The starting design was a 117-residue nanobody modelled against a cytotoxin from Planococcaceae, lying across a surface made mostly of loops.

Target sequence: MFELEITNKFKKSYKKFHKNEQKAVSEALKLLATAPPFQPSLRTKRIEGTKSTFEATPNINIRISWEYSQTAEQTLILRNCGHHHDLLRNP

Starting design: QLQLVESGGGLVQAGGSLRLSCTASGSEDNLGWFRQGPGKEREFVAYIVFKLSRAYYVDSVKGRFTISRDNAKNTLYLQMNSLKSEDTAVYYCAAETITSRETTYYWGKGTRVTVSS

Computed backbone of the complex, before any changes:
């Protein structure tokens, strides 16, 4: 299981969500922590303009940006979350 | 349609070793192994993120299994040591290609590993 390193940016964005949106994010984080690749329900994509930043899709409206930690073993860095166009402006 | 071809499965006694192989196309972003035991759901075993050259493992196989890739042959390996009866499963090679628009998934047909007591 992957450890999740939660950034301050992610925390701030997460707090702005309604409770049902926070629940959708939390469920997607459980899937990410288990095995981020080979998870079709997350609709993983590489964020355009980046080499190694990815997005996960908890539902049609919400996105999570993440990357593999370069320093911590089996750890993901949660960069940000938001509604889809907001996330792509500040991944 | 790209198909991944696994090999190396078989019958082995507990404590023994096997090496699984999977030939891939060479353009994948993630390569890995999954397994499905009798009456169980398919579970993650190990994978390599190509750009990072990093391997990741399920906790139950750490220290016993080693995933590796031969770039010259575009072949993924799973070296399985200290095998236990609980490792009995069909092992599947898997690949992902990830772009900014979509992710494409490829699965092999599987190779059976049976570990006898």
């Amino acid at each position: 299981m992957f450890e999740l390193e939660i950034t301050n940016k992610f925390k701030k964005s997460y707090k702005k969500f309604h409770k049902n949106e926070q629940k959708a994010v939390s469920e997607a984080l459980k899937l990410l922590a288990t095995a981020p690749p080979f998870q079709p329900s997350l609709r993983t994509k590489r964020i355009e303009g980046t080499k190694s930043t990815f997005e996960a899709t908890p539902n049609i409206n919400i996105r999570i940006s993440w990357e593999y930690s370069q320093t911590a073993e089996q750890t993901l860095i949660l960069r940000n979350c938001g509604h889809h166009h907001d996330l792509l402006r500040n991944p | 349609q790209l198909q991944l071809v696994e090999s190396g499965g078989g019958l082995v006694q507990a404590g023994g070793s096997l090496r699984l192989s999977c030939t891939a196309s060479g353009s994948e972003d993630n390569l890995g192994w999954f397994r499905q035991g009798p009456g169980k759901e398919r579970e993650f075993v190990a994978y390599i993120v190509f750009k990072l050259s990093r391997a990741y493992y399920v906790d139950s196989v750490k220290g016993r299994f080693t995933i590796s890739r031969d770039n010259a042959k575009n072949t993924l390996y799973l070296q399985m040591n200290s095998l236990k009866s609980e490792d009995t499963a069909v092992y599947y090679c898997a690949a992902e290609t990830i772009t900014s628009r979509e992710t494409t998934y490829y699965w092999g047909k599987g190779t059976r590993v049976t570990v006898s007591s």

Residues are numbered sequentially along each chain, not by an antibody scheme. Binder N30, F34, A94, E96 and Y105 gathered around target F38. On one side, binder Y47, V49, L52 and Y56 met target Y68, with both binder tyrosines also reaching target F2. On the other, binder I98 lay against target K45, R46 and F54, and binder T99 paired its backbone with that of target R46. All structures and effects on binding described here were computed, not measured.

## Trial 1: E102G

The replacement E102G removed a binder glutamate that only grazed target K45. The prediction put the variant ahead of the start, and it became the working design. G102 lightly touched target T44 and K45, while binder Y47 lost its contacts with target Y68 and binder F44 left target A35. These contacts did not explain the gain, though glycine may have let the loop settle more comfortably.

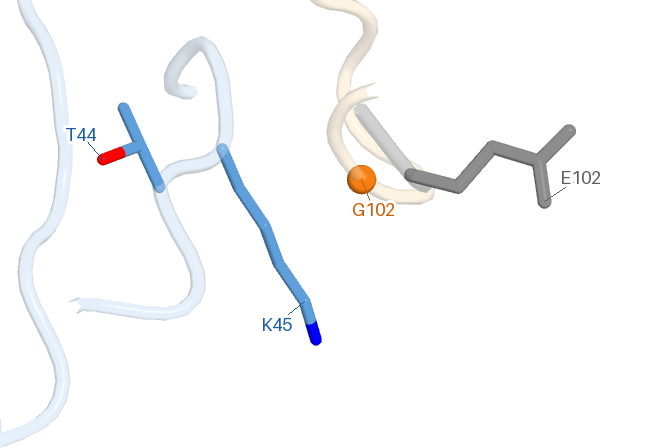
E102G beside target T44 and K45, with the old side chain in gray, the new residue in orange and target residues in blue. Dashes in these pictures mark polar contacts in a single prediction; some don't hold up in repeat predictions, and the text doesn't count them.

## Trial 2: N30Y

Binder N30, which rested on target P37 in the working design, became tyrosine. In the presence of N30Y, predicted binding was greatly diminished. The ring skimmed target P37, F38, F54 and Y68 without settling on any, and binder S100 lost its hydrogen bond to target E48. The site probably could not seat so large a side chain.

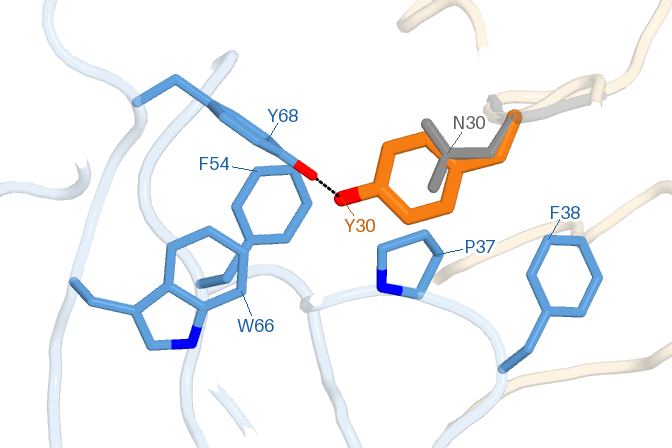
N30Y with target P37, F38, F54, W66 and Y68.

## Trial 3: E96Y+R101Y

Binder E96 lay against target P37 and F38 and hydrogen-bonded to the F38 backbone, while binder R101 only brushed target K45. The binder was modified through E96Y+R101Y, and its predicted affinity fell. Y96 still met F38 but gave up P37 and the hydrogen bond, and Y101 stayed peripheral. The salt bridge between binder D29 and target R46 also went. Losing the backbone bond was a plausible cause, although neither replacement was tried alone.

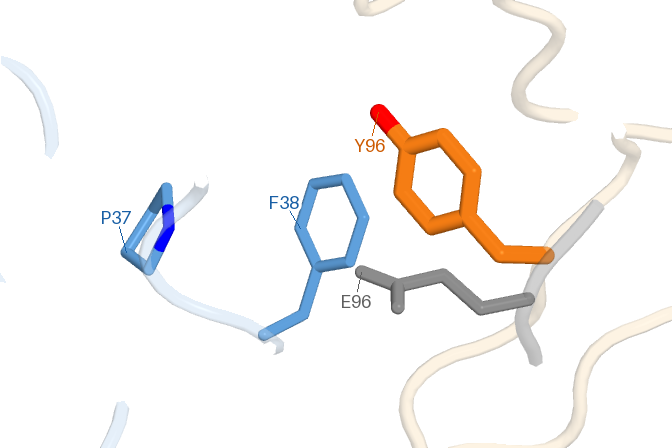
E96Y beside target P37 and F38.

## Trial 4: A95Y+I98D

Binder A95 made marginal contact with target F38, whereas binder I98 nestled among target T44, K45, R46 and F54, its backbone hydrogen-bonded to R46. The modelled interaction between the target and the A95Y+I98D variant suffered badly, and no reliable bound arrangement emerged. Burying an aspartate where a hydrophobic side chain had been was likely costly, even near lysine and arginine, but the bulky tyrosine could also have contributed.

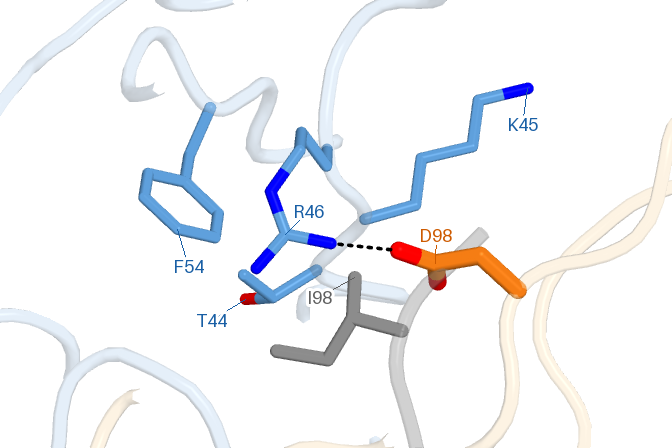
I98D with target T44, K45, R46 and F54.

## Trial 5: Y47V+E96N

This pair shortened binder Y47, which touched target F2 and P37, and binder E96, the partner of the target F38 backbone. The Y47V+E96N variant roughly kept its predicted affinity and was not carried forward. V47 met target P37 and F38 but not F2, while N96 touched F38 and hydrogen-bonded to the P37 backbone. A loss at one position may have offset a gain at the other.

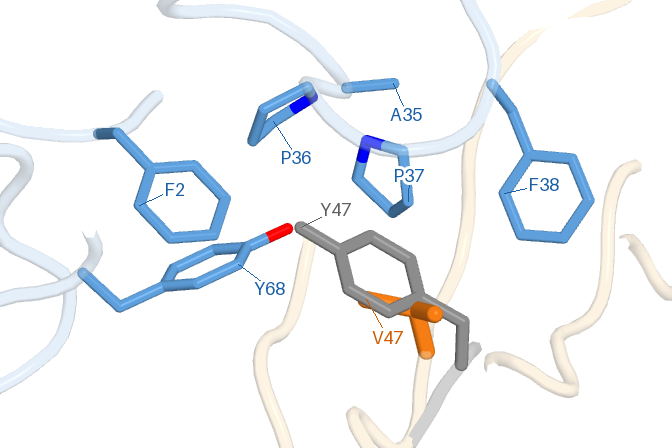
Y47V among target F2, P37, F38 and Y68.

## Trial 6: R54H

Histidine replaced binder R54, which hydrogen-bonded to the backbone of target S69 and Q70. If tested, R54H was expected to come out level with the working design, which stayed unchanged. H54 traded those bonds for contact with target E73, suggesting that they were worth little or that the new contact made up for them.

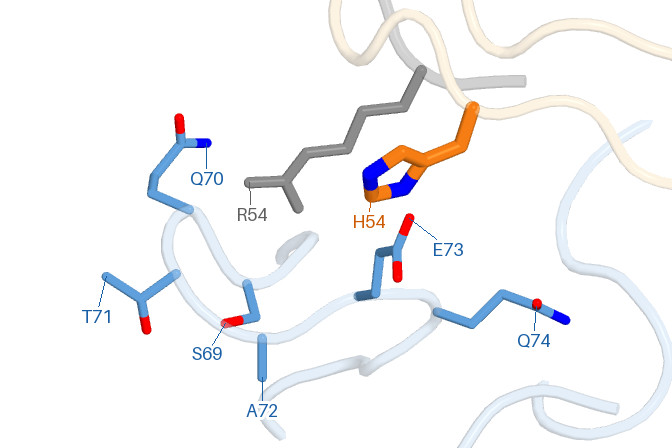
R54H beside the target loop from S69 to Q74.

## Trial 7: L52I+I98D

Binder L52 leaned on target Y68, and binder I98 covered target T44, K45, R46 and F54. With L52I+I98D present, computed binding appeared sharply diminished, and the binder could not be placed with any certainty. The aspartate was the likelier cause, since it was shared with trial 4 and leucine to isoleucine is a mild change, but it was not isolated.

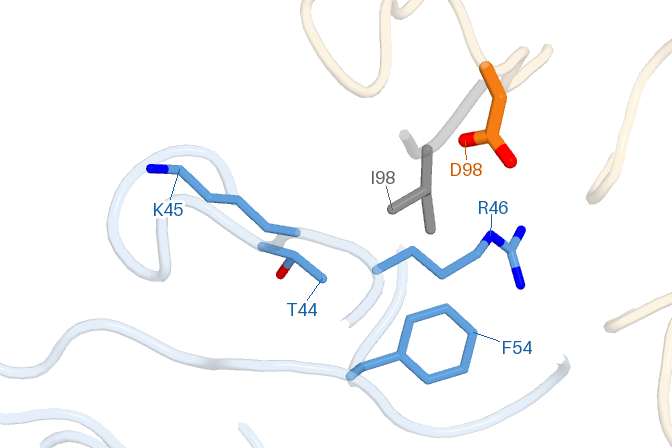
I98D laid onto the earlier design's pose, with target T44, K45, R46 and F54.

## Trial 8: Y47W

Binder Y47 sat against target F2 and P37. Y47W enlarged its ring, and predicted affinity fell steeply. W47 contacted target P37 and F38 but left F2, while binder N30 came off P37 and binder D29 lost its salt bridge to target R46. The indole probably shifted the binder, so an aromatic ring alone did not seem sufficient here.

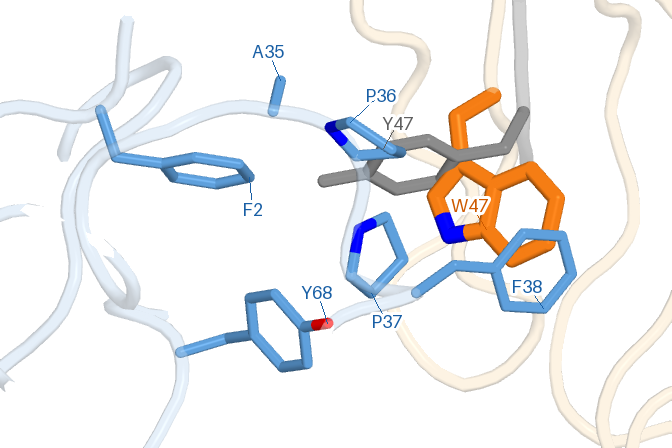
Y47W among target F2, P37, F38 and Y68.

## Trial 9: Y47R

The same binder tyrosine, against target F2 and P37, next became arginine. The predicted interaction of the Y47R variant with the target suffered severely, leaving no dependable model of the complex. A flexible, charged side chain was probably a poor match for this nonpolar patch.

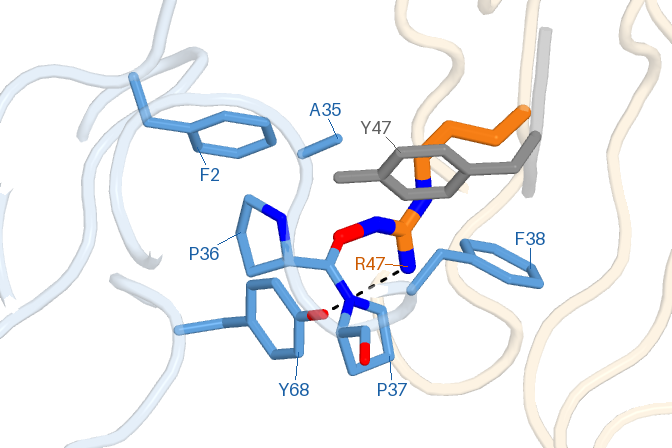
Y47R with target F2, P37, F38 and Y68.

## Trial 10: T99V

Binder T99 shared a backbone-to-backbone hydrogen bond with target R46, and valine exchanged its hydroxyl for a methyl group. The T99V variant lost much of its predicted affinity and had no well-defined position on the target. The contact did not explain this, because valine offers the same backbone. The hydroxyl may have helped hold the binder loop in shape.

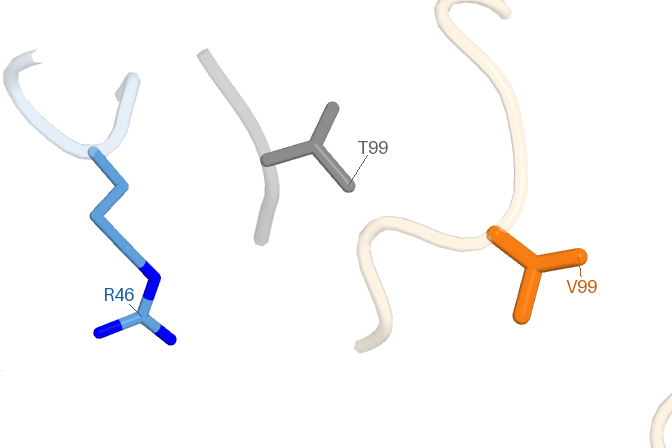
T99V laid onto the earlier design's pose, beside target R46.

## Trial 11: R54K

R54K kept the positive charge of the binder arginine that bonded to the backbone of target S69 and Q70. It was predicted to finish about level with the working design and was not adopted. K54 found no lasting partner, while binder Y47 regained its hydrogen bond to target Y68 and binder F44 returned to target A35. The arginine's bonds seemed dispensable.

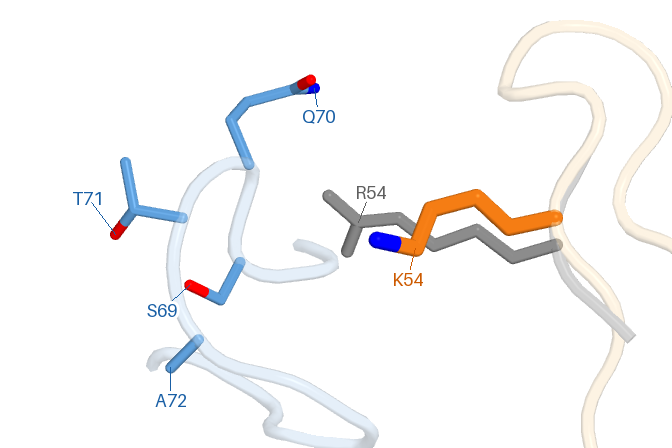
R54K beside target S69, Q70, T71 and A72.

## Trial 12: A94I

Binder A94, in direct contact with target F38, became the larger isoleucine. In the presence of A94I, modelled binding was much weaker. I94 still touched F38, but binder E96 lost its hydrogen bond to that residue's backbone, and added contacts from binder F44 and Y47 did not compensate. The branched side chain likely crowded target F38 out of its preferred seat.

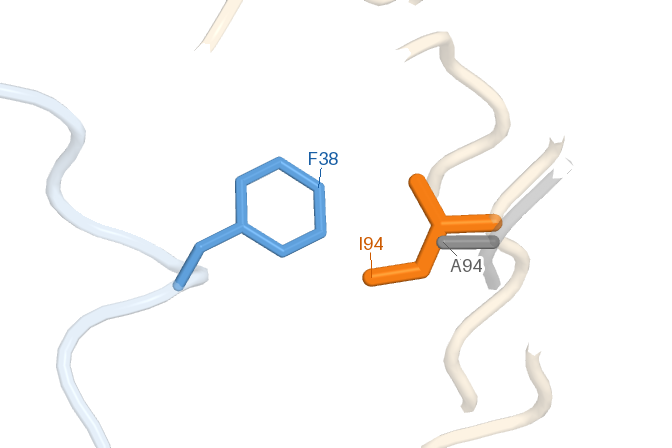
A94I against target F38.

## Trial 13: T99I

This trial returned to binder T99 and its backbone pairing with target R46. The binder was altered through T99I, and its computed affinity dropped far, again without a trustworthy bound arrangement. Isoleucine and valine both keep threonine's branching and lack its hydroxyl, which strengthened the inference that the hydroxyl mattered.

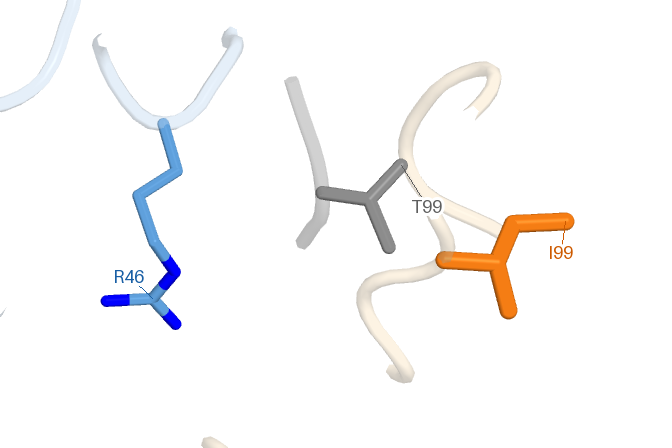
T99I laid onto the earlier design's pose, beside target R46.

## Trial 14: E96S

Serine replaced binder E96, which touched target P37 and F38 and bonded to the F38 backbone. The predicted interaction between the target and the E96S variant benefited, and E96S joined E102G in the working design. S96 hydrogen-bonded to the P37 backbone while staying against F38. Binder Y47 gained contact with target F38 and a hydrogen bond to target Y68, and binder F44 met target A35, although some polar links to target R46 and E48 were lost. A small, neutral hydrogen-bond donor probably suited this largely nonpolar site better than a long carboxylate.

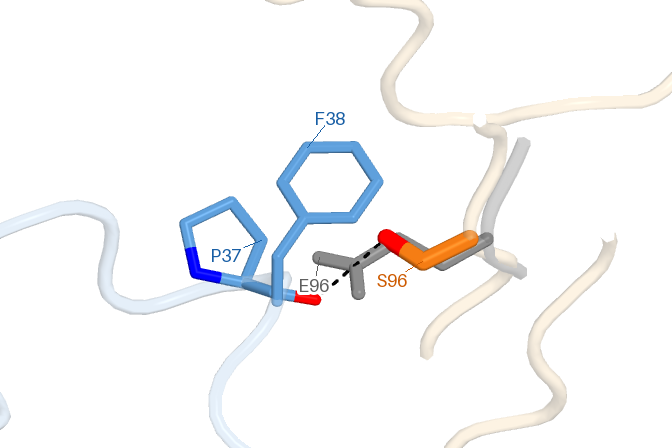
E96S beside target P37 and F38.

## Trial 15: I98Y

Binder I98 now reached target P37 as well as T44, K45, R46 and F54. The I98Y variant lost predicted affinity. Y98 no longer met target P37 or R46, and the backbone bond between binder T99 and target R46 disappeared, although binder D29 recovered its salt bridge. The long, flat ring probably fitted less well than isoleucine and displaced the adjacent backbone.

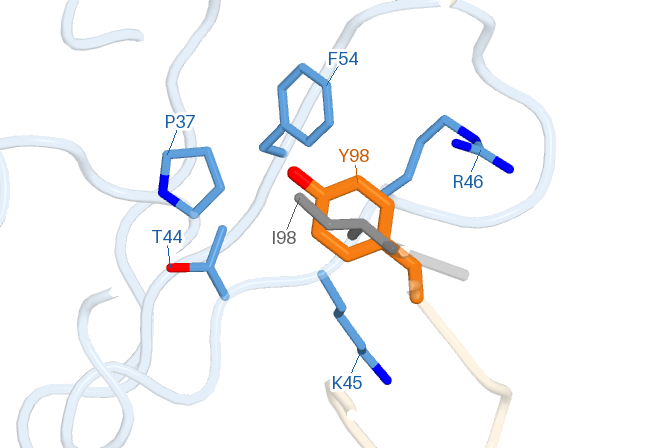
I98Y with target P37, T44, K45, R46 and F54.

## Trial 16: R54T

Binder R54, by now bonded only to the backbone of target S69, became threonine. Were it tested, R54T was expected to match the working design, and arginine was retained. T54 made no consistent contact with the target, suggesting that neither length nor charge was needed here.

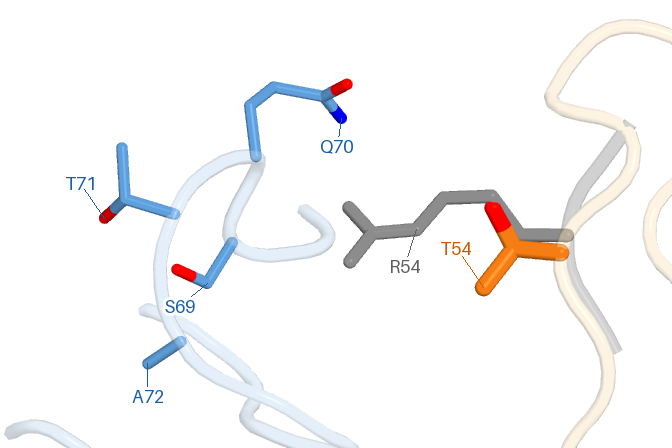
R54T beside target S69, Q70, T71 and A72.

## Trial 17: R54Q

Glutamine was then tried in place of the same binder arginine at the target S69 backbone. With R54Q present, predicted binding appeared essentially unaffected, and the working design stood. Q54 also lacked a stable partner, consistent with an edge position where water could satisfy the target backbone about as well.

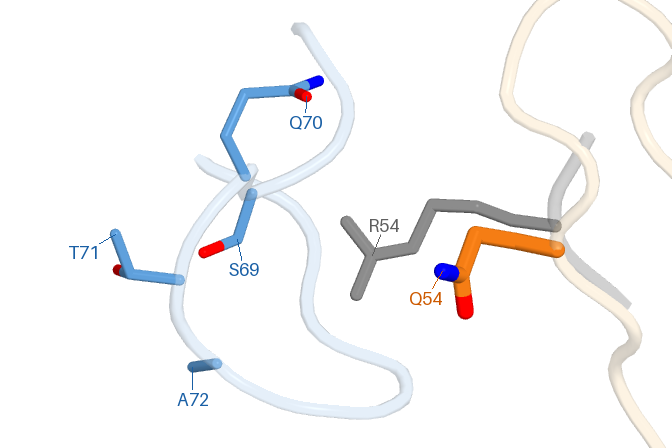
R54Q beside target S69, Q70, T71 and A72.

## Trial 18: L31V+Y47V

Binder L31 scarcely reached target F38, while binder Y47 spanned target F2, A35, P37 and F38 and hydrogen-bonded to target Y68. L31V+Y47V shortened both side chains, and predicted affinity fell. V31 had no persistent contact, V47 kept only F38, and binder Y56 slipped off target Y68. Removing the tyrosine's broad contact was the likelier cause, though an effect of L31V could not be excluded.

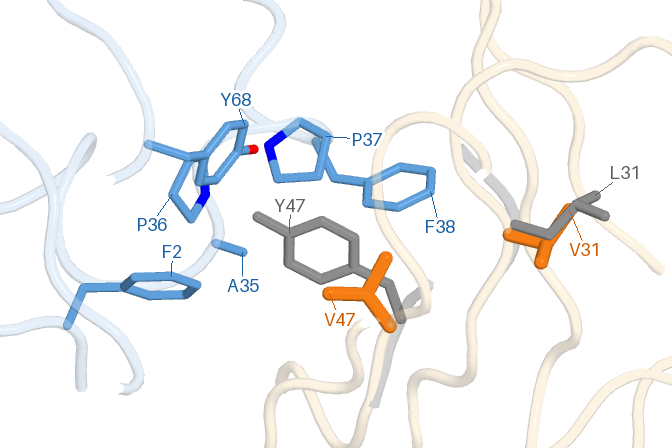
L31V+Y47V with target F2, A35, P37, F38 and Y68.

## Trial 19: E28A+Y56F

Binder E28 had no regular contact with the target, and binder Y56 lay against target F2, Y68 and Q74. The modelled interaction with the E28A+Y56F variant benefited, and both replacements entered the working design. A28 remained free and F56 kept the tyrosine's partners, while binder F44 added target T34 and binder Y47 added target P36. Shedding a hydroxyl or a charge may have allowed closer seating, but neither replacement could be credited separately.

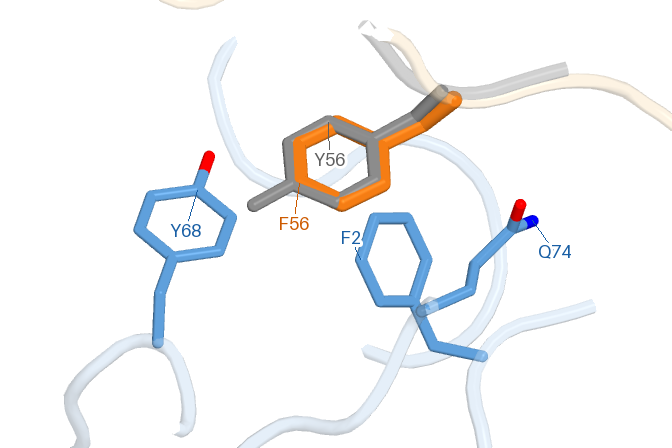
Y56F against target F2, Y68 and Q74.

## The design and the target's preferences

The best design overall was E28A+Y56F+E96S+E102G. It was predicted to bind far better than the start, with a well-defined modelled interface.

Final design: QLQLVESGGGLVQAGGSLRLSCTASGSADNLGWFRQGPGKEREFVAYIVFKLSRAFYVDSVKGRFTISRDNAKNTLYLQMNSLKSEDTAVYYCAASTITSRGTTYYWGKGTRVTVSS

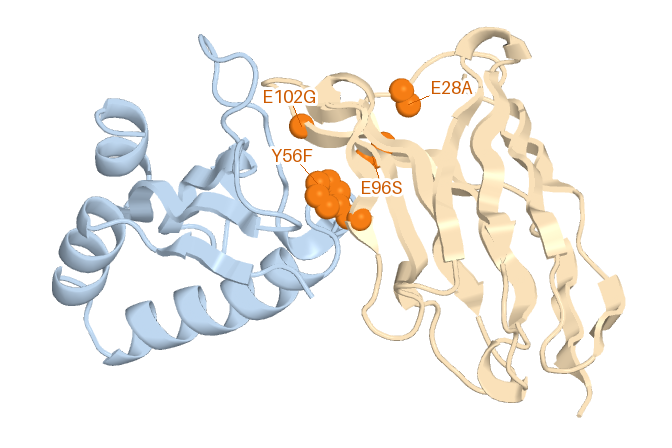
The whole final complex, with the target in pale blue, the binder in pale orange and the side chains that differ from the start as orange spheres.

The predictions favored a binder that enclosed target P37 and F38 without crowding them. That meant binder N30, a small A94 and a short polar S96, alongside the aromatic F34 and Y105, which were never varied. Toward target F2 and Y68, they favored tyrosine at binder position 47, offering both a broad ring and a hydrogen bond, and an aromatic at 56, where phenylalanine sufficed. Along target T44 to R46, they favored the compact hydrophobic binder I98 followed by T99 with its hydroxyl.

Binder position 54 tolerated every replacement tried, and glycine was preferred to glutamate at 102. Each step carried forward removed a glutamate, although charge was not shown to be the cause. The predictions argued against added bulk at binder positions 30 and 94, tryptophan or arginine at 47, tyrosine and probably aspartate at 98, and nonpolar substitutes for threonine at 99.